How does a small protein grip a surface where greasy side chains sit among charged ones? It has to cover the nonpolar groups without stranding a charge away from water. Our target, a DUF1643 domain-containing protein from Actinomycetes, poses that problem to an 84-residue minibinder.

Here is the target: MARDAVLSPDGVYRYSLHREWCTGFFRPRWVTFVMLNPSTADAVHDDPTIRRCVAFAKALGGTGLAVVNLYAIRATPPAEAMAATDPVGPRNDHYLAMFLDMAARYDFPIIAAWGAHAQPDRVAQVLAMPGADRFTALGLTKSGAPRHPLYLPGGARPSPWPAAVGERR

And here is the starting binder: MARSREDREDLYDLEAFLYLKFFFLRMRREALENGEYHVHTTPFSEEDLAGYGPNDPAFRKLFKKFAKEVEEDIEEFRRRRRRR

Predicted structure:
């Protein structure tokens, strides 16, 4: 499996993380996950979150995945992340836009998975980006937010998100 | 003989494959310029480009175009790694 990541020079931000498990000439299919902020996994190690994302991407016929985030800050505790001067990161929207554009070009899946605790104004900024109309979610929280991969059953399938009518229970 | 996918003349799949190689090489080059790129294993090599393509002339033309652009990006990436 090929592995790399894009981090800021000071290591404070992780803008993207990539895994590719198919080699040679294959029908490519990259699955892009947009999560809240970087987990402890990075360029070197897969944690349970990344392993879960790989499993979902493979179930979708994926040949690789990208993880990008609403906030690029690499946070140990979430409170420190949200207290940072710039939790998004100065280059995060550049990398978000690159992967949304790539996915839109070949109709690759884009999966929202940031959970219920994202700030509404940040979500609105990302949903306004070109290609964001193609977001899907594998499942929803009670509040209608796209659920984190660790809290989903292995058989979860993507559906358009946000829903045109809005979420009701 | 050659890989069966290349013999099927599936120009859409090869175009997407080459575009993605170019996409990631360009992204990595930009990231290197900003001191941002970190790799655990190299996801791309010159061997990934070598010897692939169906017999269709339009397919060969497209493959040659992207292979040249990707080769130029690989050479620039290698030069930047040697700088400091």
């Amino acid at each position: 499996m090929a592995r790399d990541a894009v981090l800021s020079p000071d290591g404070v931000y992780r803008y993207s993380l990539h895994r590719e498990w198919c080699t040679g000439f294959f029908r490519p299919r990259w699955v892009t996950f947009v999560m809240l902020n970087p987990s402890t996994a990075d360029a070197v190690h897969d944690d349970p979150t990344i392993r879960r994302c790989v499993a979902f991407a493979k179930a979708l016929g994926g040949t690789g995945l990208a993880v990008v985030n609403l906030y690029a800050i690499r946070a140990t505790p979430p409170a420190e992340a949200m207290a940072a001067t710039d939790p998004v990161g100065p280059r995060n929207d550049h990398y978000l836009a690159m992967f949304l554009d790539m996915a839109a070009r070949y109709d690759f899946p884009i999966i929202a998975a940031w959970g219920a605790h994202a700030q509404p104004d940040r979500v609105a900024q990302v949903l306004a980006m070109p290609g964001a109309d193609r977001f899907t979610a594998l499942g929803l929280t009670k509040s209608g937010a796209p659920r984190h991969p660790l809290y989903l059953p292995g058989g979860a399938r993507p559906s358009p998100w946000p829903a045109a009518v809005g979420e009701r229970r | 003989m050659a890989r069966s996918r290349e013999d099927r003349e599936d120009l859409y799949d090869l175009e997407a494959f080459l575009y993605l190689k170019f996409f990631f090489l360009r992204m990595r080059r930009e990231a290197l310029e900003n001191g941002e790129y970190h790799v655990h294993t190299t996801p791309f090599s010159e061997e990934d480009l070598a010897g692939y393509g169906p017999n269709d002339p339009a397919f060969r033309k497209l493959f040659k175009k992207f292979a040249k652009e990707v080769e130029e990006d690989i050479e620039e990436f290698r030069r930047r790694r040697r700088r400091r």

Every structure and every shift in binding comes from a computational model, and none is measured. Each mutant alters the current lead, the best binder so far, which at first is the starting design.

## Positions 15 and 16

We change glutamate 15 to asparagine and alanine 16 to methionine, and predicted affinity stands far below the current lead's. In the binder's first helix, Ala16 rests against the target's Pro28 and Tyr106, while Glu15 grazes Tyr106. The mutant has no reliable docked arrangement. Methionine may be too bulky here, but we cannot separate the two changes.

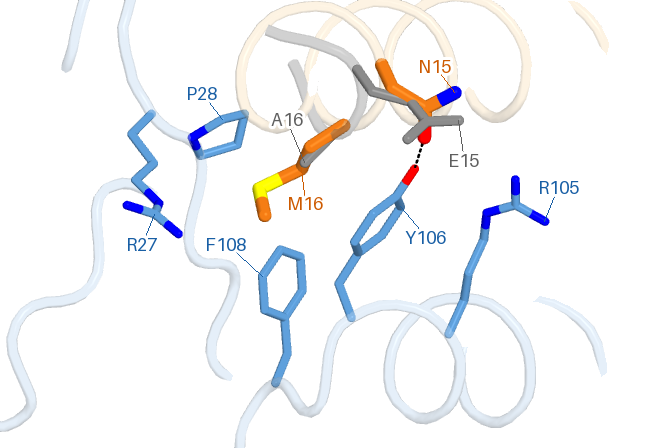
Positions 15 and 16 become asparagine and methionine near target Pro28 and Tyr106, with old side chains gray, new ones orange and target residues blue. Each close-up shows one of several predicted models, with close polar atoms joined by dashes; the text counts only contacts that most of the models share.

## Positions 3 and 19

With arginine 3 to histidine and tyrosine 19 to lysine, modelled binding trails the lead's. Position 3 has no lasting target contact either way. The binder's Tyr19 lies against the target's Arg105 and Tyr106, whereas lysine keeps only Tyr106. That makes position 19 the likelier cause.

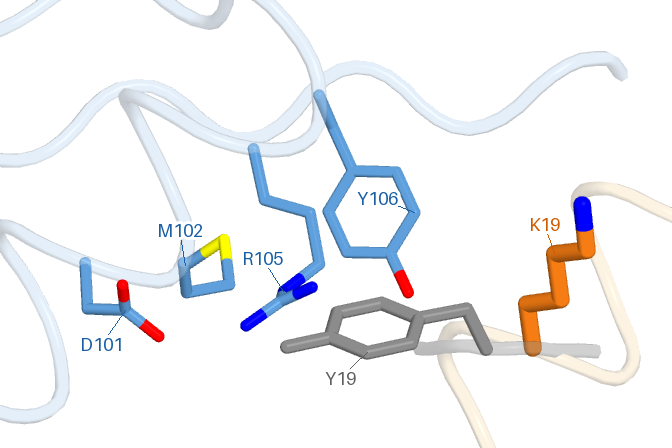
Tyrosine 19 to lysine, beside target Arg105 and Tyr106.

## Position 19

Changing tyrosine 19 to arginine alone makes the binder a weaker partner, by prediction. Arginine loses the target's Arg105 and scarcely reaches Tyr106, and the binder's Tyr12, Asp13 and Ala16 each lose a contact. A positive side chain seems a poor substitute for a ring beside another arginine.

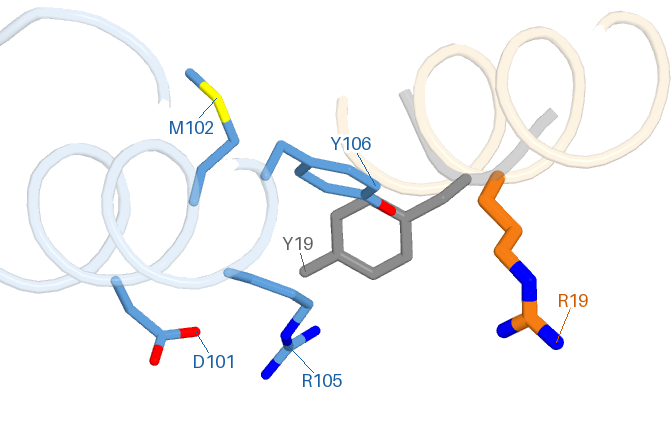
Tyrosine 19 to arginine, beside target Arg105 and Tyr106.

## Positions 5 and 31

If we introduce arginine 5 to tyrosine and alanine 31 to valine, the computed verdict is weaker binding. Position 5 makes no stable contact before or after, and valine meets the target's Val6 just as alanine does. The contacts leave this loss unexplained.

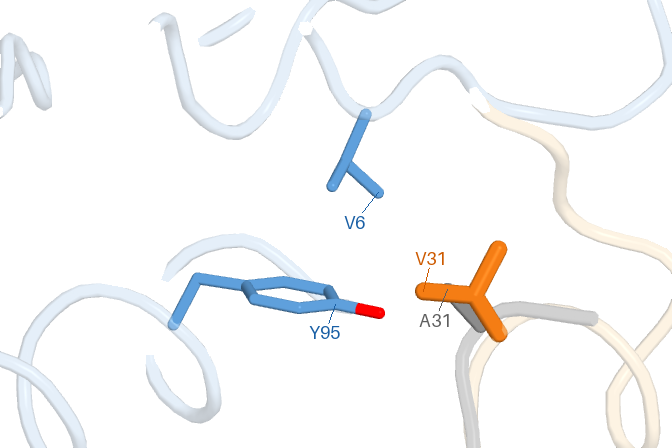
Alanine 31 to valine, with target Val6 and Tyr95.

## A return to position 19

The tyrosine 19 to phenylalanine mutant is predicted to bind about as well as the lead. Phenylalanine keeps both of the target's Arg105 and Tyr106, suggesting that the ring matters and the hydroxyl is dispensable. We keep tyrosine.

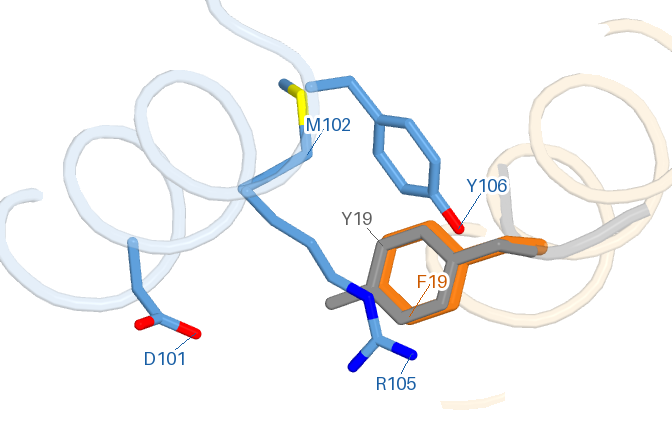
Tyrosine 19 to phenylalanine, beside target Arg105 and Tyr106.

## Position 14

We try leucine 14 to tryptophan, and binding holds steady in the model. Both side chains lean on Phe25, in a target loop, while the binder's Tyr12 loses touch with the target's Tyr106. The larger ring finds no new partner, and leucine stays.

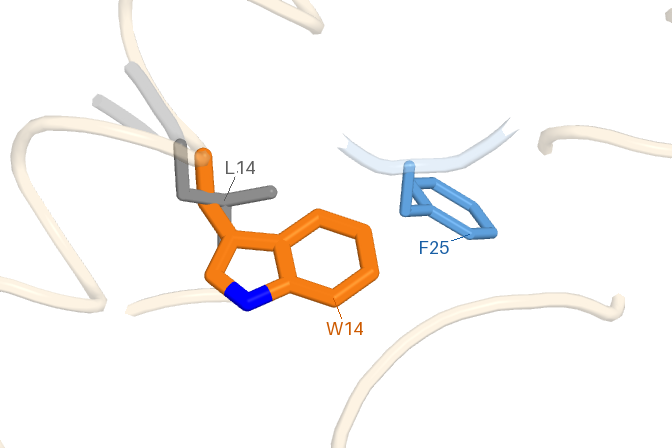
Leucine 14 to tryptophan, next to target Phe25.

## Position 38

After histidine 38 to methionine, predicted affinity stands about level with the lead's. On a binder strand, His38 only brushes the target's Asp4 and Ala5. Methionine settles against Asp4 and Val6, but the closer fit brings no clear benefit.

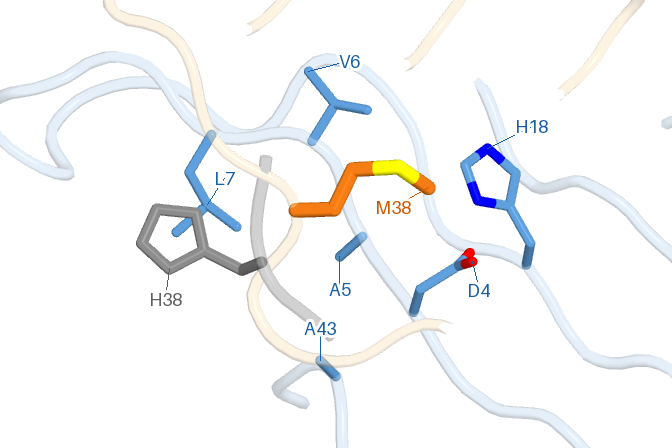
Histidine 38 to methionine, near target Asp4, Ala5 and Val6.

## Position 38 again

With histidine 38 to tyrosine, computed binding resembles the lead's. Tyrosine also reaches the target's Asp4 and Val6. Three quite different side chains fare alike, so this position looks tolerant, and histidine remains.

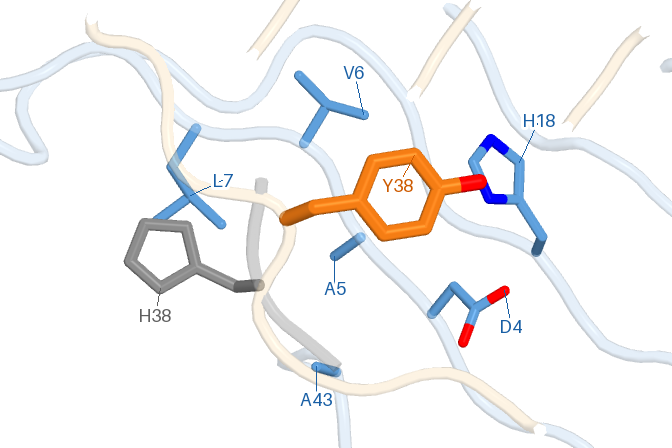
Histidine 38 to tyrosine, near target Asp4, Ala5 and Val6.

## Positions 18 and 19

Pairing leucine 18 to isoleucine with tyrosine 19 to arginine makes the design bind less well in the model. Neither residue at 18 holds a target contact. Arginine again gives up the target's Arg105 and hardly meets Tyr106. Since it is unfavorable alone, it could account for this result.

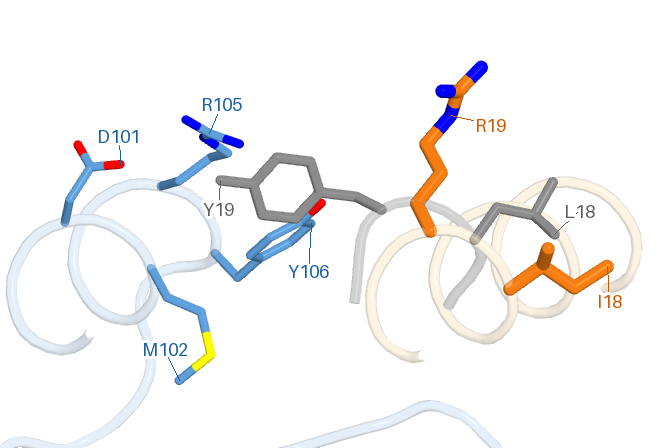
Leucine 18 to isoleucine and tyrosine 19 to arginine, with target Arg105 and Tyr106.

## Position 27

If we change methionine 27 to glutamate, the prediction is impaired binding. The binder's Met27 nestles among the target's Val6, His18, Tyr95, Met98 and Phe99. Glutamate keeps most of that packing and forms hydrogen bonds to the target's Ser16 and His18. Those bonds probably cannot repay the cost of stripping water from a charge in such oily surroundings.

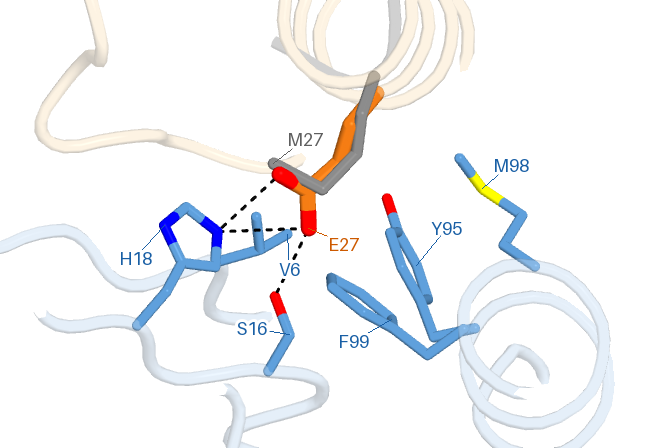
Methionine 27 to glutamate, among target Val6, Ser16, His18, Tyr95, Met98 and Phe99.

## A return to position 14

The leucine 14 to methionine mutant is expected to bind better, and it becomes the current lead. Methionine touches the same target residue, Phe25, while the binder's Glu30 loses its hydrogen bond to the target's His94. A flexible chain may fit the ring more comfortably, but the contacts do not explain the gain.

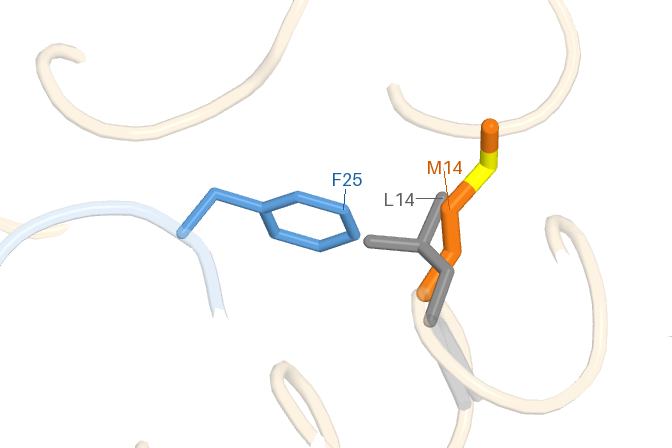
Leucine 14 to methionine, next to target Phe25.

## Position 19 in the Met14 binder

We try tyrosine 19 to leucine, and modelled binding drops far below the new lead's. Leucine keeps the target's Tyr106 but loses Arg105, and the binder's Tyr12 also parts from Tyr106. Being nonpolar is apparently not enough. A flat ring can lie along an arginine in a way that a branched chain cannot.

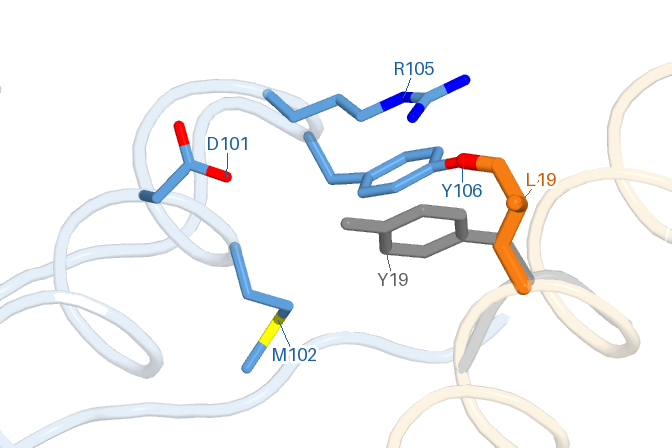
Tyrosine 19 to leucine, beside target Arg105 and Tyr106.

## Positions 24 and 27

After phenylalanine 24 to leucine and methionine 27 to alanine, predicted affinity falls below the lead's. The binder's Phe24 touches the target's His18, Trp30 and Phe99, and leucine loses Phe99. Alanine retains only a glancing contact with the target's Tyr95 and Met98. Together they probably leave this patch underfilled, though we cannot divide the blame.

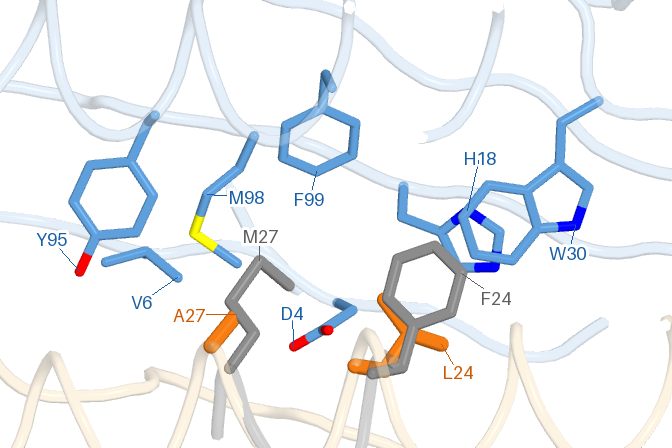
Phenylalanine 24 to leucine and methionine 27 to alanine, facing target His18, Trp30, Tyr95, Met98 and Phe99.

## Positions 37 and 59

With tyrosine 37 to arginine and phenylalanine 59 to glutamate, computed binding lags behind the lead's. The backbone hydrogen bond from position 37 to the target's Leu7 survives. Phe59, in the binder's third helix, helps cover the target's Phe25, and glutamate does not. That lost cover may matter, but neither change is tested alone.

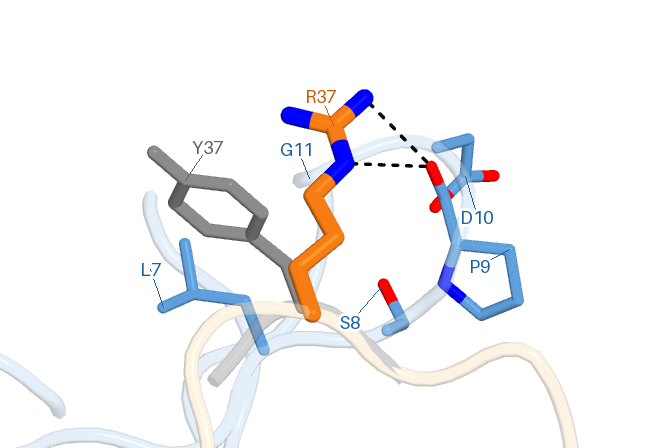
Tyrosine 37 to arginine, near target Leu7, Ser8 and Pro9.

## Position 19 revisited

Changing tyrosine 19 to lysine, this time alone, makes the design a poorer binder in the model. Lysine touches the target's Tyr106 but not Arg105, and the binder's Tyr12 and Ala16 both lose Tyr106. As with arginine and leucine, removing the ring seems to loosen its neighbors too.

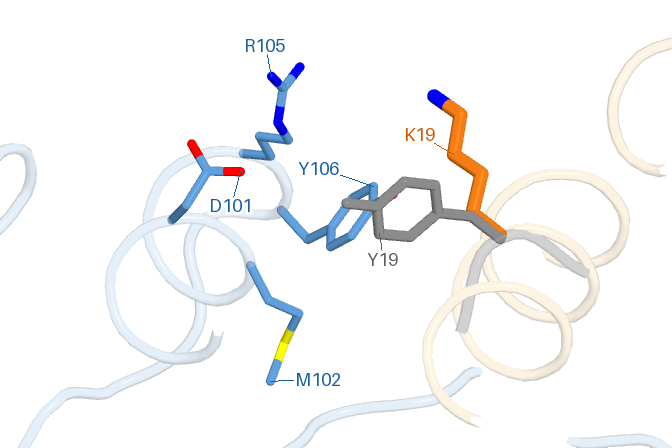
Tyrosine 19 to lysine, with target Arg105 and Tyr106.

## Positions 20 and 36

If we introduce leucine 20 to valine and glutamate 36 to aspartate, the predicted verdict is stronger binding, and this mutant becomes the lead. Valine keeps all of leucine's target partners: Pro28, Trp30, Met102 and Phe108. Aspartate, in a binder loop, preserves the salt bridge to the target's Arg91 and the hydrogen bond to Tyr95, while its packing shifts from Tyr95 to Tyr15 and Arg91.

Nearby, the binder's Asn34 now meets the target's Arg91, and its Glu30 regains the bond to His94. Shorter side chains may let the surfaces settle together, but the credit belongs to the pair.

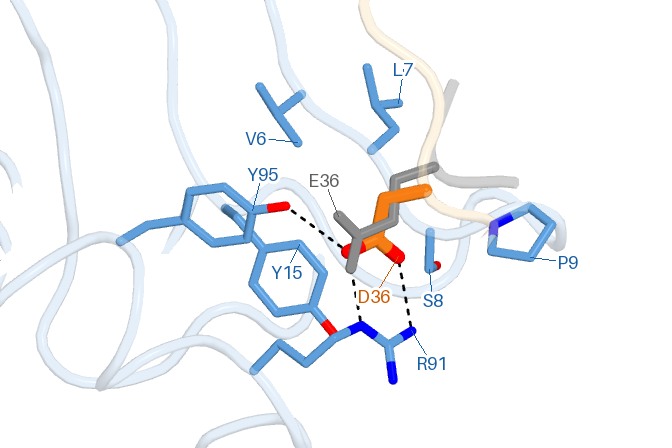
Glutamate 36 to aspartate, near target Tyr15, Arg91 and Tyr95.

## Position 17

The phenylalanine 17 to lysine mutant is predicted to bind far worse than the lead. The binder's Phe17 lies against the target's Gly24, Phe25 and Phe26, which lysine only skims. The binder's Met14 and Pro54 also lose Phe25, and its Lys21 loses a salt bridge to the target's Glu20. The ring appears to anchor this whole region, so we keep it.

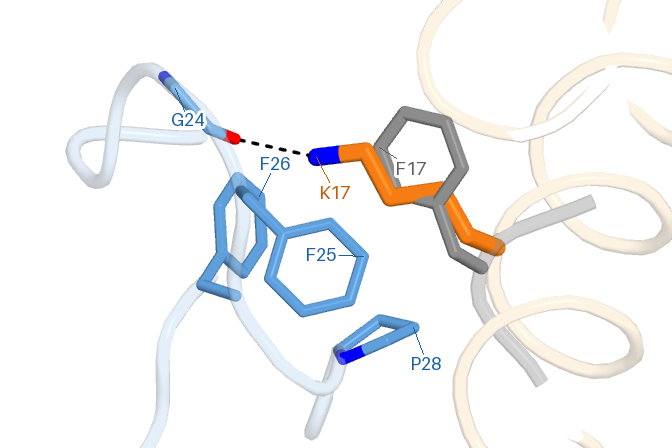
Phenylalanine 17 to lysine, against target Gly24, Phe25, Phe26 and Pro28.

## What this target wants

The best design carries leucine 14 to methionine, leucine 20 to valine and glutamate 36 to aspartate. It is predicted to bind far better than the starting design, with a confidently modelled interface.

Here is its sequence: MARSREDREDLYDMEAFLYVKFFFLRMRREALENGDYHVHTTPFSEEDLAGYGPNDPAFRKLFKKFAKEVEEDIEEFRRRRRRR

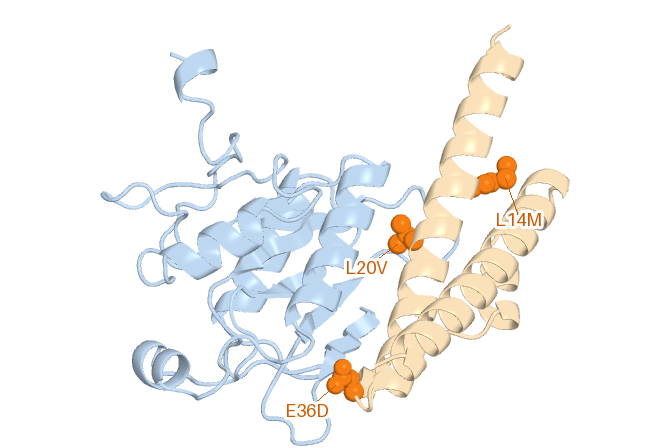
The final complex, with the target pale blue, the binder pale orange and side chains that differ from the start as orange spheres.

The predictions favor a largely nonpolar face on the binder's first helix. They favor an aromatic ring at 17 for the target's Gly24 to Phe26 loop, with methionine at 14 beside it, and tyrosine or phenylalanine at 19 for the target's Arg105 and Tyr106. The binder's Phe23, Phe24 and Met27 cover the patch around the target's Phe99, although Phe23 is never varied.

Valine at 20 and aspartate at 36 are favored as a pair, with the acid facing the target's Arg91. The binder's Tyr37, Val39 and Thr41 add backbone hydrogen bonds along a target strand, while position 38 tolerates some variety.

The predictions argue against lysine at 17, against lysine, arginine or leucine at 19, and against glutamate at 27. They also discourage shrinking 24 and 27 together and, less specifically, disturbing the region around the small Ala16. Throughout, a new contact is no guarantee of better predicted binding.